Mutating a nanobody against a Eubacteriales methyltransferase

The target was a type 11 methyltransferase from Eubacteriales, possibly a single domain of it, and the binder was a 116-residue nanobody. All structures here were predicted, and every change in binding came from a computational model's assessment of those interfaces, with nothing measured.

Target sequence: MMRNSTNIIKYKRLAPIYDVLFSKLLGSARKKAFNLLQFTDGSKVLLMGVGTGEDFKYIPDRCTCVGIDISQPMLDKARKKTENKSVVLYNMNAEELEFPDGSFDYVVLNLILSVAENPQKVINEAIRVLKGDGQILVFDKFANKSKKISRIRLGVNKVTSFIGTDINRCFEDNICDVPLEIIKDESSFFRGTYRNILLVKKS

Starting nanobody: EVQLVESGGGLVQAGGSLRLFCAASGFTFSSYGMAWLRQAPGKRREWVALIFANGNTLYADSVKDRFTISRDNAKNTVSLQMNSLKPEDTAIYFCAREGESTSGLWGQGTQVTVSS

Modelled complex:
Amino acid sequence: MMRNSTNIIKYKRLAPIYDVLFSKLLGSARKKAFNLLQFTDGSKVLLMGVGTGEDFKYIPDRCTCVGIDISQPMLDKARKKTENKSVVLYNMNAEELEFPDGSFDYVVLNLILSVAENPQKVINEAIRVLKGDGQILVFDKFANKSKKISRIRLGVNKVTSFIGTDINRCFEDNICDVPLEIIKDESSFFRGTYRNILLVKKS
Amino acid sequence: EVQLVESGGGLVQAGGSLRLFCAASGFTFSSYGMAWLRQAPGKRREWVALIFANGNTLYADSVKDRFTISRDNAKNTVSLQMNSLKPEDTAIYFCAREGESTSGLWGQGTQVTVSS
């Protein structure tokens, strides 16, 4: 969100440097997130919100992977990264999935809850398509309700708000009243702004 | 333009078999994954089987070991062999191409009706 021309000029000159550093931090955090999952042969994986396909390299070839995104331009870029991989892509709204109940062993919500119009619908669909013994992996940016927003996080949010993301959302607000149990909740970087969260269905 | 035409549906008794076909045109067929979906009355459309461009397959648990998806890149067709059919398999079946989402990419579908 830009308020005047001076801020726009400053962000244009500095944005490429911030984007490169941010992408490297996200790549490391993605790797850590996927290490929480222990894929088995023949596992069925759903990637909700594939973007440009940075997650595909963390899905073993012994698994079958379905990726979705609502953005056709993002999917077009992501398809260039699916060659030689067991990944197929569909343009689909994460709030209204077209998969049967209990279709997947793993559902990955990577950087989608912070940008979704209705994160509760996204989570409800993830729960619905997940097998009873399946796991949900969340990697996303959230505010901690009990902590003050640091000056660094406010600066990062100004950059991410330019690209349509908001790191000030609280994860707990998105999972209130859902039948999920948190198995792991690990801070990644930016003092816990990015979290790697592993969830299962409540018994 | 992408065109997908489904065929092969019909009425069959429980325990029977049908083979569905999808003829595809307007794109480089061998580069895309293809799927079969179904929609029963009063239910949302749901994914049934998927075949990757590399030939790998993925099935809904409700049809695993009963249905077989396959592709013929020379004929630009994807097919669904449906064995041991049950009344709950009754639906309109649609094929879909990987990569785009529009209500207009899907044909009229083909009706499968399984009687008790």

Residues were numbered sequentially along each chain, without an antibody numbering scheme. The starting design sat against the target strand running from Val87 to Asn91. The binder's CDR2 covered Val88 and its neighbors, CDR3 paired backbone to backbone with target Leu89, and CDR1 reached the helix bearing target Arg79. The framework met the target loop from Leu97 to Pro100. This was the first working design, against which mutations were compared until a better one replaced it.

Round 1 combined Y32N and G99K. Binder Tyr32 had rested on target Arg79 in CDR1, while Gly99 in CDR3 had made backbone hydrogen bonds to Gln72 and Leu89. The pair was expected to hurt binding and was dropped. No reliable pose emerged, but losing the ring and adding a positive charge near Arg79 were both plausible costs.

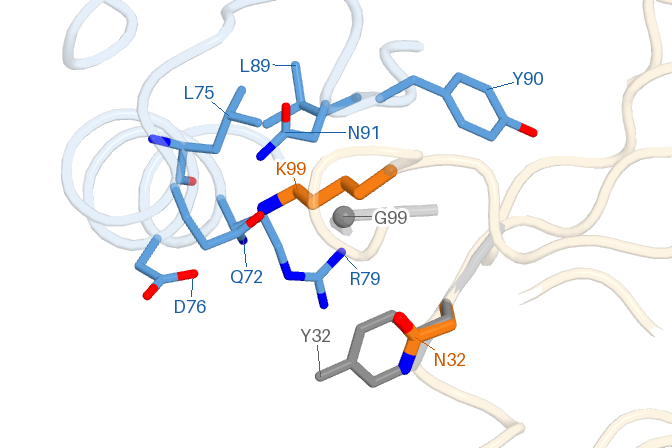
G99K and Y32N laid onto the earlier pose near target Gln72, Arg79 and Leu89, with old side chains gray, new ones orange and target residues blue. Only one of the repeated predictions is pictured each time, with dashes for its possible hydrogen bonds; the text counts only contacts that most of the models share.

Round 2 made Y32A, F52S and G99Q, touching the same two sites plus binder Phe52, which had lain against target Thr64, Ser86, Val87 and Val88. The model expected these to hurt, and could not place the variant confidently. Removing two aromatic rings may have left too little packing surface.

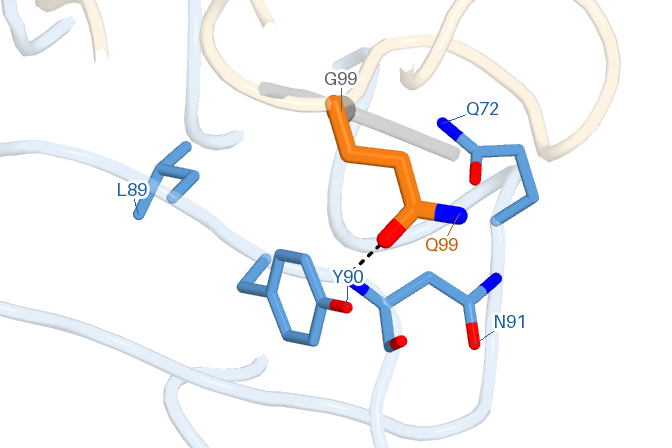
G99Q beside target Gln72, Leu89, Tyr90 and Asn91.

Round 3 tried F52Y, N56D and G99Q. Alongside the Phe52 patch and the Gly99 backbone bonds, this involved binder Asn56, which had hydrogen-bonded to target Ser86. Together they were expected to hurt. Aspartate lacks asparagine's amide donor, but with an uncertain pose no single mutation could be blamed.

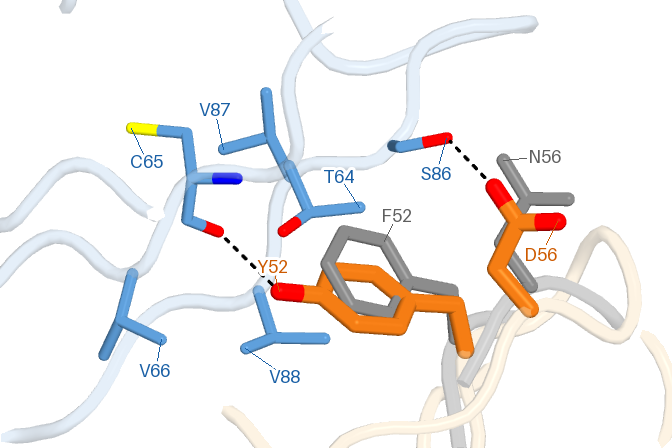
F52Y and N56D near target Thr64, Ser86 and Val88.

Round 4 introduced two tyrosines, A35Y and G99Y. Binder Ala35 had only grazed target Tyr90, and Gly99 had paired with Leu89. This too was predicted to hurt, with no dependable placement. Two large rings may have crowded the approach to the strand.

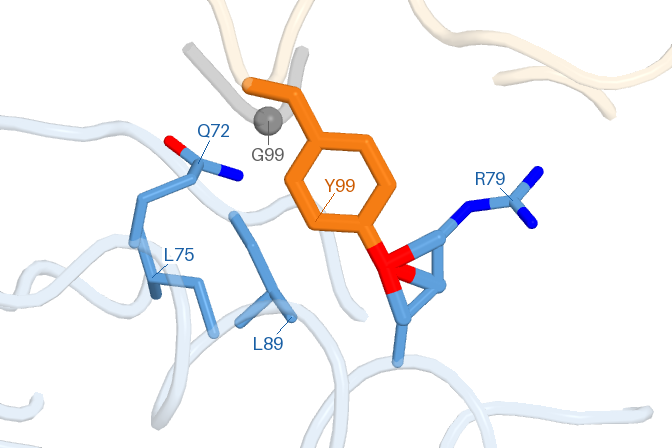
G99Y among target Gln72, Leu75, Arg79 and Leu89.

In round 5, A35Y came with F52P and R97L. Binder Ala35 and Arg97 had both brushed target Tyr90, and Phe52 had covered the Val88 patch. The expectation was that they would hurt badly. The pose was unresolved; proline may have distorted CDR2 as well as removing its ring.

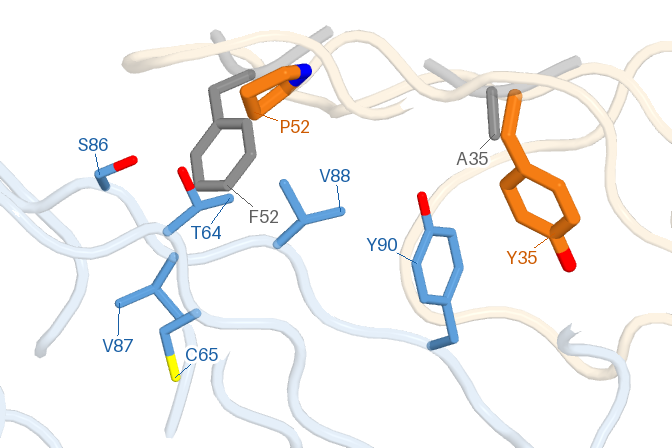
F52P and A35Y near target Thr64, Val88 and Tyr90.

Round 6 paired Y32H with G99I, replacing the binder's ring on target Arg79 and its glycine beside Gln72 and Leu89. The combination was expected to hurt, and no convincing complex formed. Histidine's smaller ring or isoleucine's greasy bulk could have been responsible.

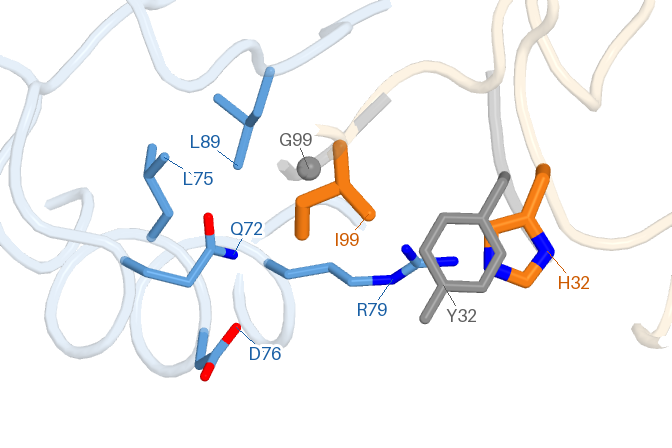
G99I and Y32H near target Gln72, Leu75, Arg79 and Leu89.

Round 7 tested F52Y and G99E, at the binder's contacts with target Val88 and Leu89 respectively. Again the mutations were predicted to hurt, without a trustworthy pose. One possibility was that glutamate placed a second negative charge too close to the binder's own Glu98.

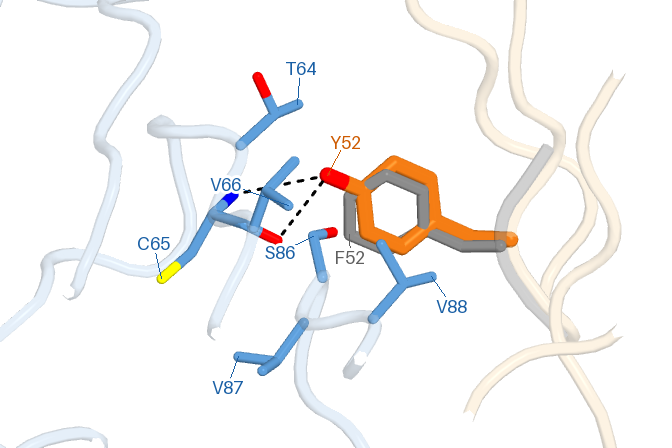
F52Y beside target Thr64, Ser86, Val87 and Val88.

Round 8 joined G33L to F52S. Binder Gly33 had sat at the edge of target Val88, the residue Phe52 also covered. These were expected to hurt severely, and the binder found no settled position. Leucine may have lacked room, while serine could hardly fill the ring's space.

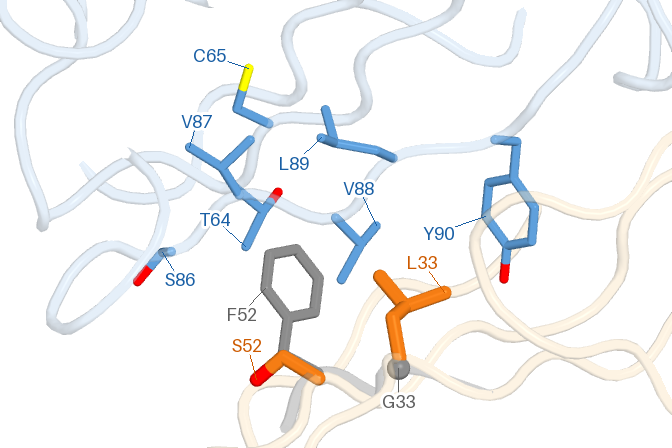
F52S and G33L laid onto the earlier pose near target Ser86, Val88 and Tyr90.

Round 9 made L50Y and Y59W in CDR2. Binder Leu50 had nestled against target Val88 and Tyr90, and the backbone of Tyr59 had bonded to Lys44. The model expected the pair to hurt and left the pose in doubt. A tyrosine may have been too large for the leucine's niche. The starting sequence remained the working design.

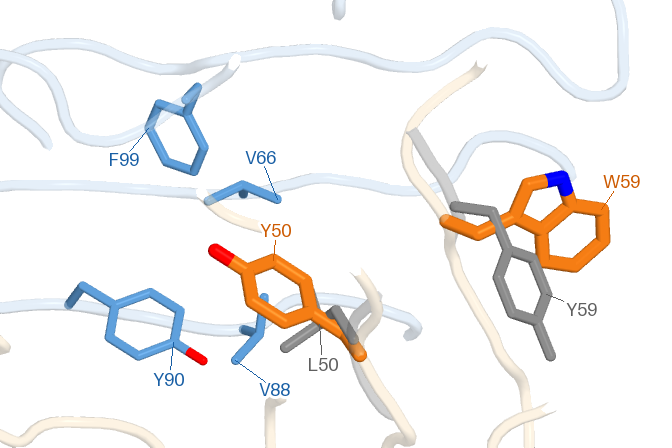
L50Y and Y59W near target Val66, Val88, Tyr90 and Phe99.

Round 10 changed two neighbors, L58N and Y59D. Both had met target Lys44, Leu58 through packing and Tyr59 through its backbone. The pair was expected to help and entered the working design. Asn58 kept the packing and added a hydrogen bond to Lys44, while Asp59 retained the backbone bond. Elsewhere, binder Arg45 gained a salt bridge to target Glu98. A polar amide plausibly suited the lysine better than leucine had, though neither mutation was tested alone.

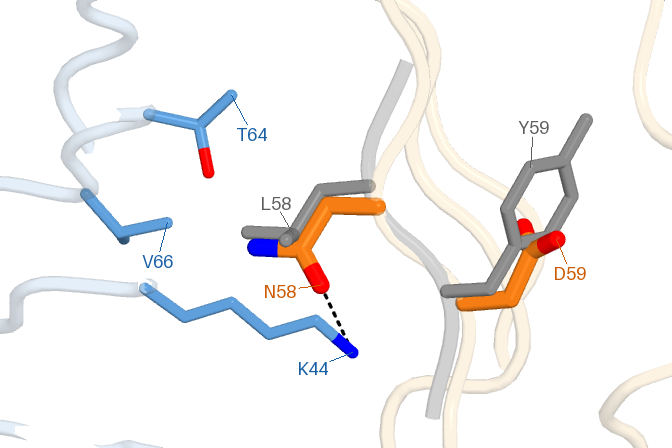
L58N and Y59D beside target Lys44, Thr64 and Val66.

Round 11 applied N54D and E98L. In the working design, binder Asn54 had hydrogen-bonded to target Ser86, and binder Glu98 had touched Val88 and bonded to the Leu89 backbone. The pair was expected to hurt greatly and was discarded. No firm pose was available, but leucine's side chain could not have supplied glutamate's hydrogen bond.

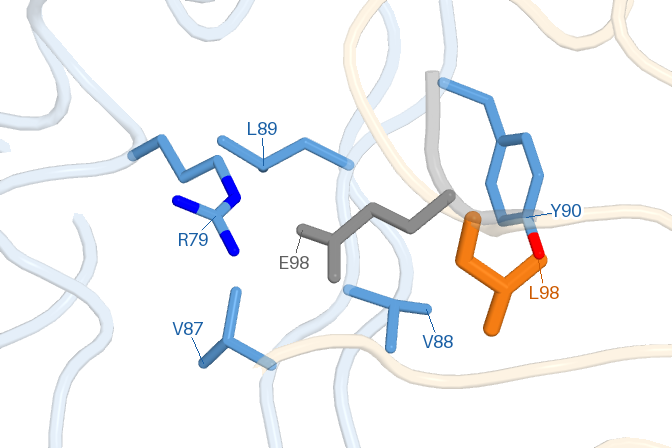
E98L laid onto the earlier pose near target Arg79, Val88 and Leu89.

Round 12 brought F52M, S103L and G104F. Phe52 had covered its usual patch, whereas binder Ser103 and Gly104 in CDR3 had no lasting target contact. These were predicted to hurt a great deal, leaving the placement unclear. Flexible methionine may have been a poor substitute for a flat ring, or the added bulk may have reshaped CDR3.

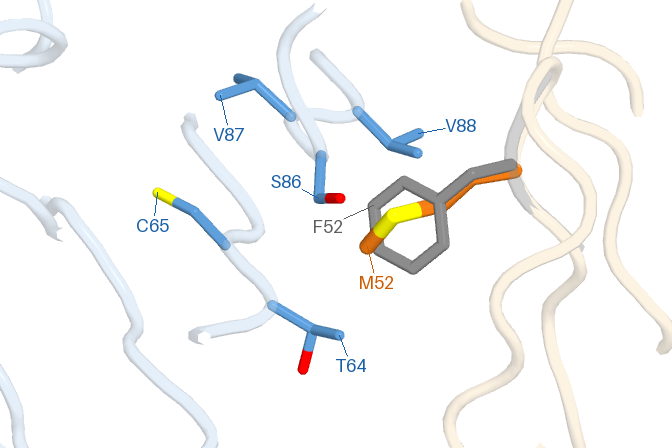
F52M near target Thr64, Ser86 and Val88.

Round 13 put in two histidines, F52H and S103H, one at the Val88 patch and one at a site with no stable contact. They were expected to hurt substantially, and yielded no credible pose. Histidine's smaller, more polar ring may have covered the target's valines poorly.

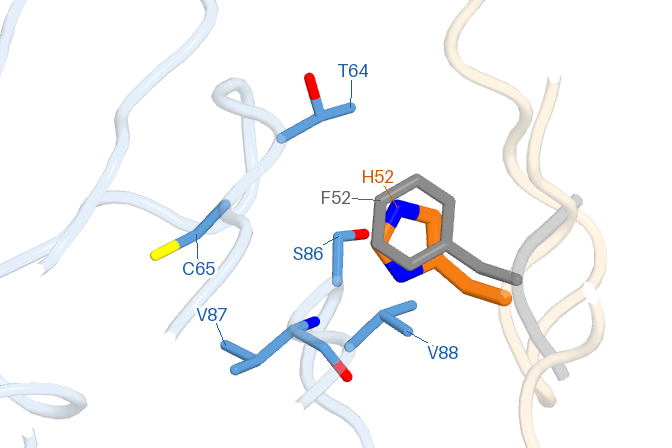
F52H near target Thr64, Val87 and Val88.

Round 14 replaced two binder glycines, with G33A and G104P. Gly33 had skimmed target Val88, and Gly104 had held no regular contact. The model expected this to hurt badly and gave no secure pose. Such slight contacts did not explain the loss; loop shape may have mattered.

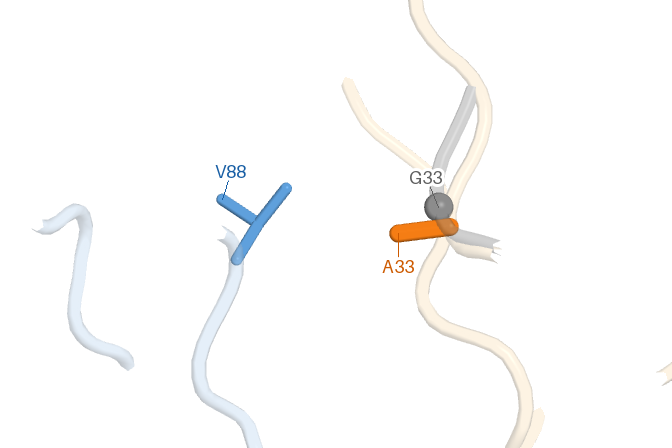
G33A beside target Val88.

Round 15 used Y32K and F52A, exchanging the binder rings that had rested on target Arg79 and Val88. The mutations were expected to hurt, with the complex poorly defined. Lysine may have been repelled by the arginine, and alanine offered little surface for packing.

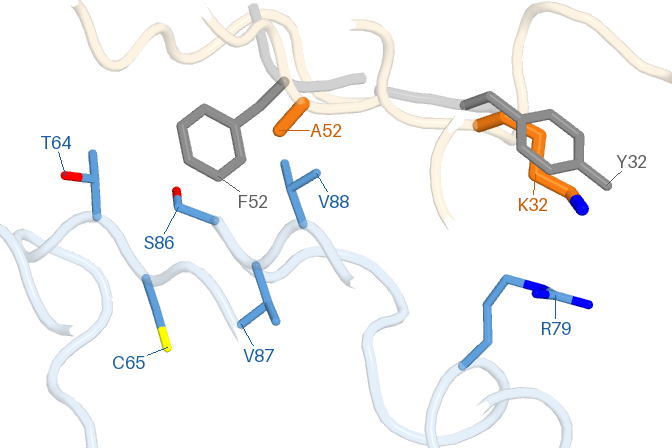
F52A and Y32K near target Thr64, Arg79 and Val88.

Round 16 combined G99T and G104N. Binder Gly99 had paired with the backbone of target Leu89, while Gly104 had lacked a steady partner. The two were expected to help and were carried forward. Thr99 preserved the backbone bond and added packing against Arg79 and Leu89; Asn104 had no consistent contact yet. Threonine, small and polar, may have fitted where larger residues had not. However, those had been tried with other partners and before round 10, and the two mutations here were never separated.

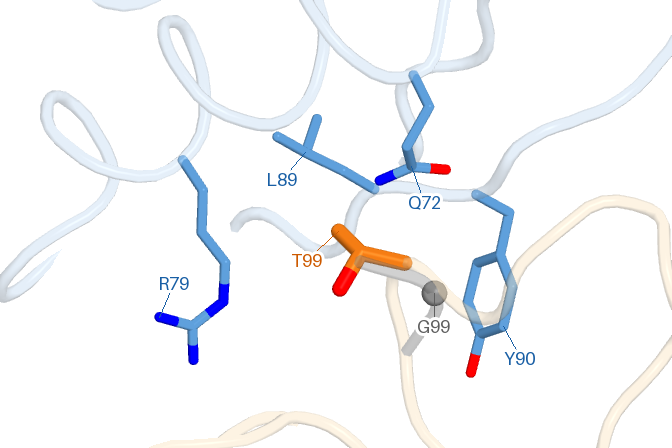
G99T among target Gln72, Arg79, Leu89 and Tyr90.

Round 17 tried G33E and R97G. Binder Gly33 had lightly touched target Val88 and Tyr90, and Arg97 had just reached Tyr90. They were expected to hurt heavily, so the working design stood. The pose was unreliable, but a charge forced against Val88 or lost support at the base of CDR3 could have contributed.

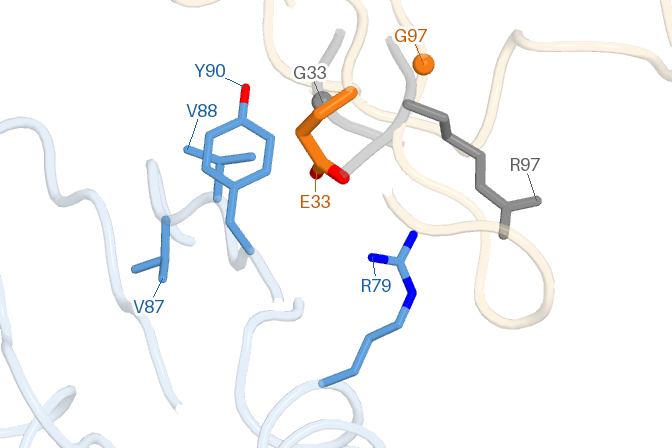
G33E and R97G near target Arg79, Val88 and Tyr90.

Round 18 made F52Y, T57I and D59Y, the latter restoring the original tyrosine. Binder Phe52 had packed against target Thr64 and Ser86 through Val88, Thr57 had no persistent contact, and Asp59 had bonded to Lys44 through its backbone. The set was expected to help and became the working design. Tyr52 and Tyr59 kept those same contacts and Ile57 added none, so the contacts did not explain the gain. Tyrosine at 52 was evidently tolerated, suggesting that rounds 3 and 7 had suffered from their other mutations or the earlier background.

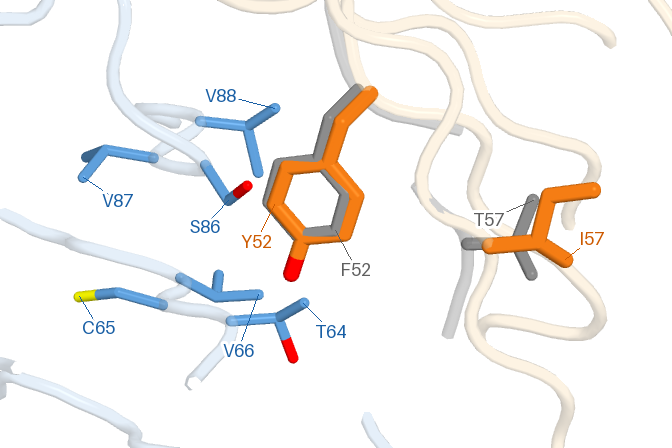
F52Y and T57I near target Thr64, Ser86 and Val88.

This was the best design overall, carrying F52Y, T57I, L58N, G99T and G104N. It was predicted to bind far better than the start, although its modelled interface was only moderately confident.

Final nanobody: EVQLVESGGGLVQAGGSLRLFCAASGFTFSSYGMAWLRQAPGKRREWVALIYANGNINYADSVKDRFTISRDNAKNTVSLQMNSLKPEDTAIYFCARETESTSNLWGQGTQVTVSS

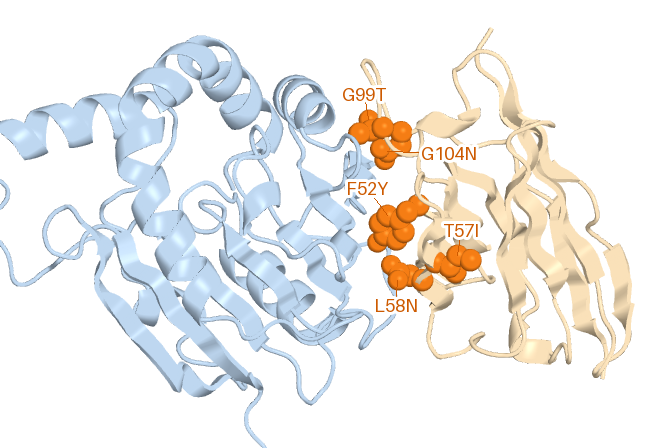
The whole final complex, with the target pale blue, the binder pale orange and side chains that differ from the start as orange spheres.

The predictions favored a binder that covered the target's Val88 strand and paired with its backbone at Leu89. That meant phenylalanine or tyrosine at binder position 52, leucine at 50, and a small residue at 99, preferably threonine, which in the final model also hydrogen-bonded to target Gln72. Binder Glu98 bonded to the Leu89 backbone and formed a salt bridge with Arg79, on which Tyr32 rested.

Around this core the models favored polar side chains: binder Asn54 and Asn56 at target Ser86, Asn58 at Lys44 and Thr64, and Asn104, which in the end reached Tyr90 and Asn91. Position 59 bonded through its backbone and accepted tyrosine or aspartate. In the framework, Trp47 lay against target Val66, Tyr90 and Phe99, while Arg44 and Arg45 paired with target Glu125 and Glu98.

The predictions disfavored replacing Tyr32, Gly33, Arg97 or Glu98 in the binder, putting anything but phenylalanine or tyrosine at 52, and adding bulk at 35, 50 or 103 or a large side chain at 99. Since every mutation came with others, these preferences remained inferences from combinations.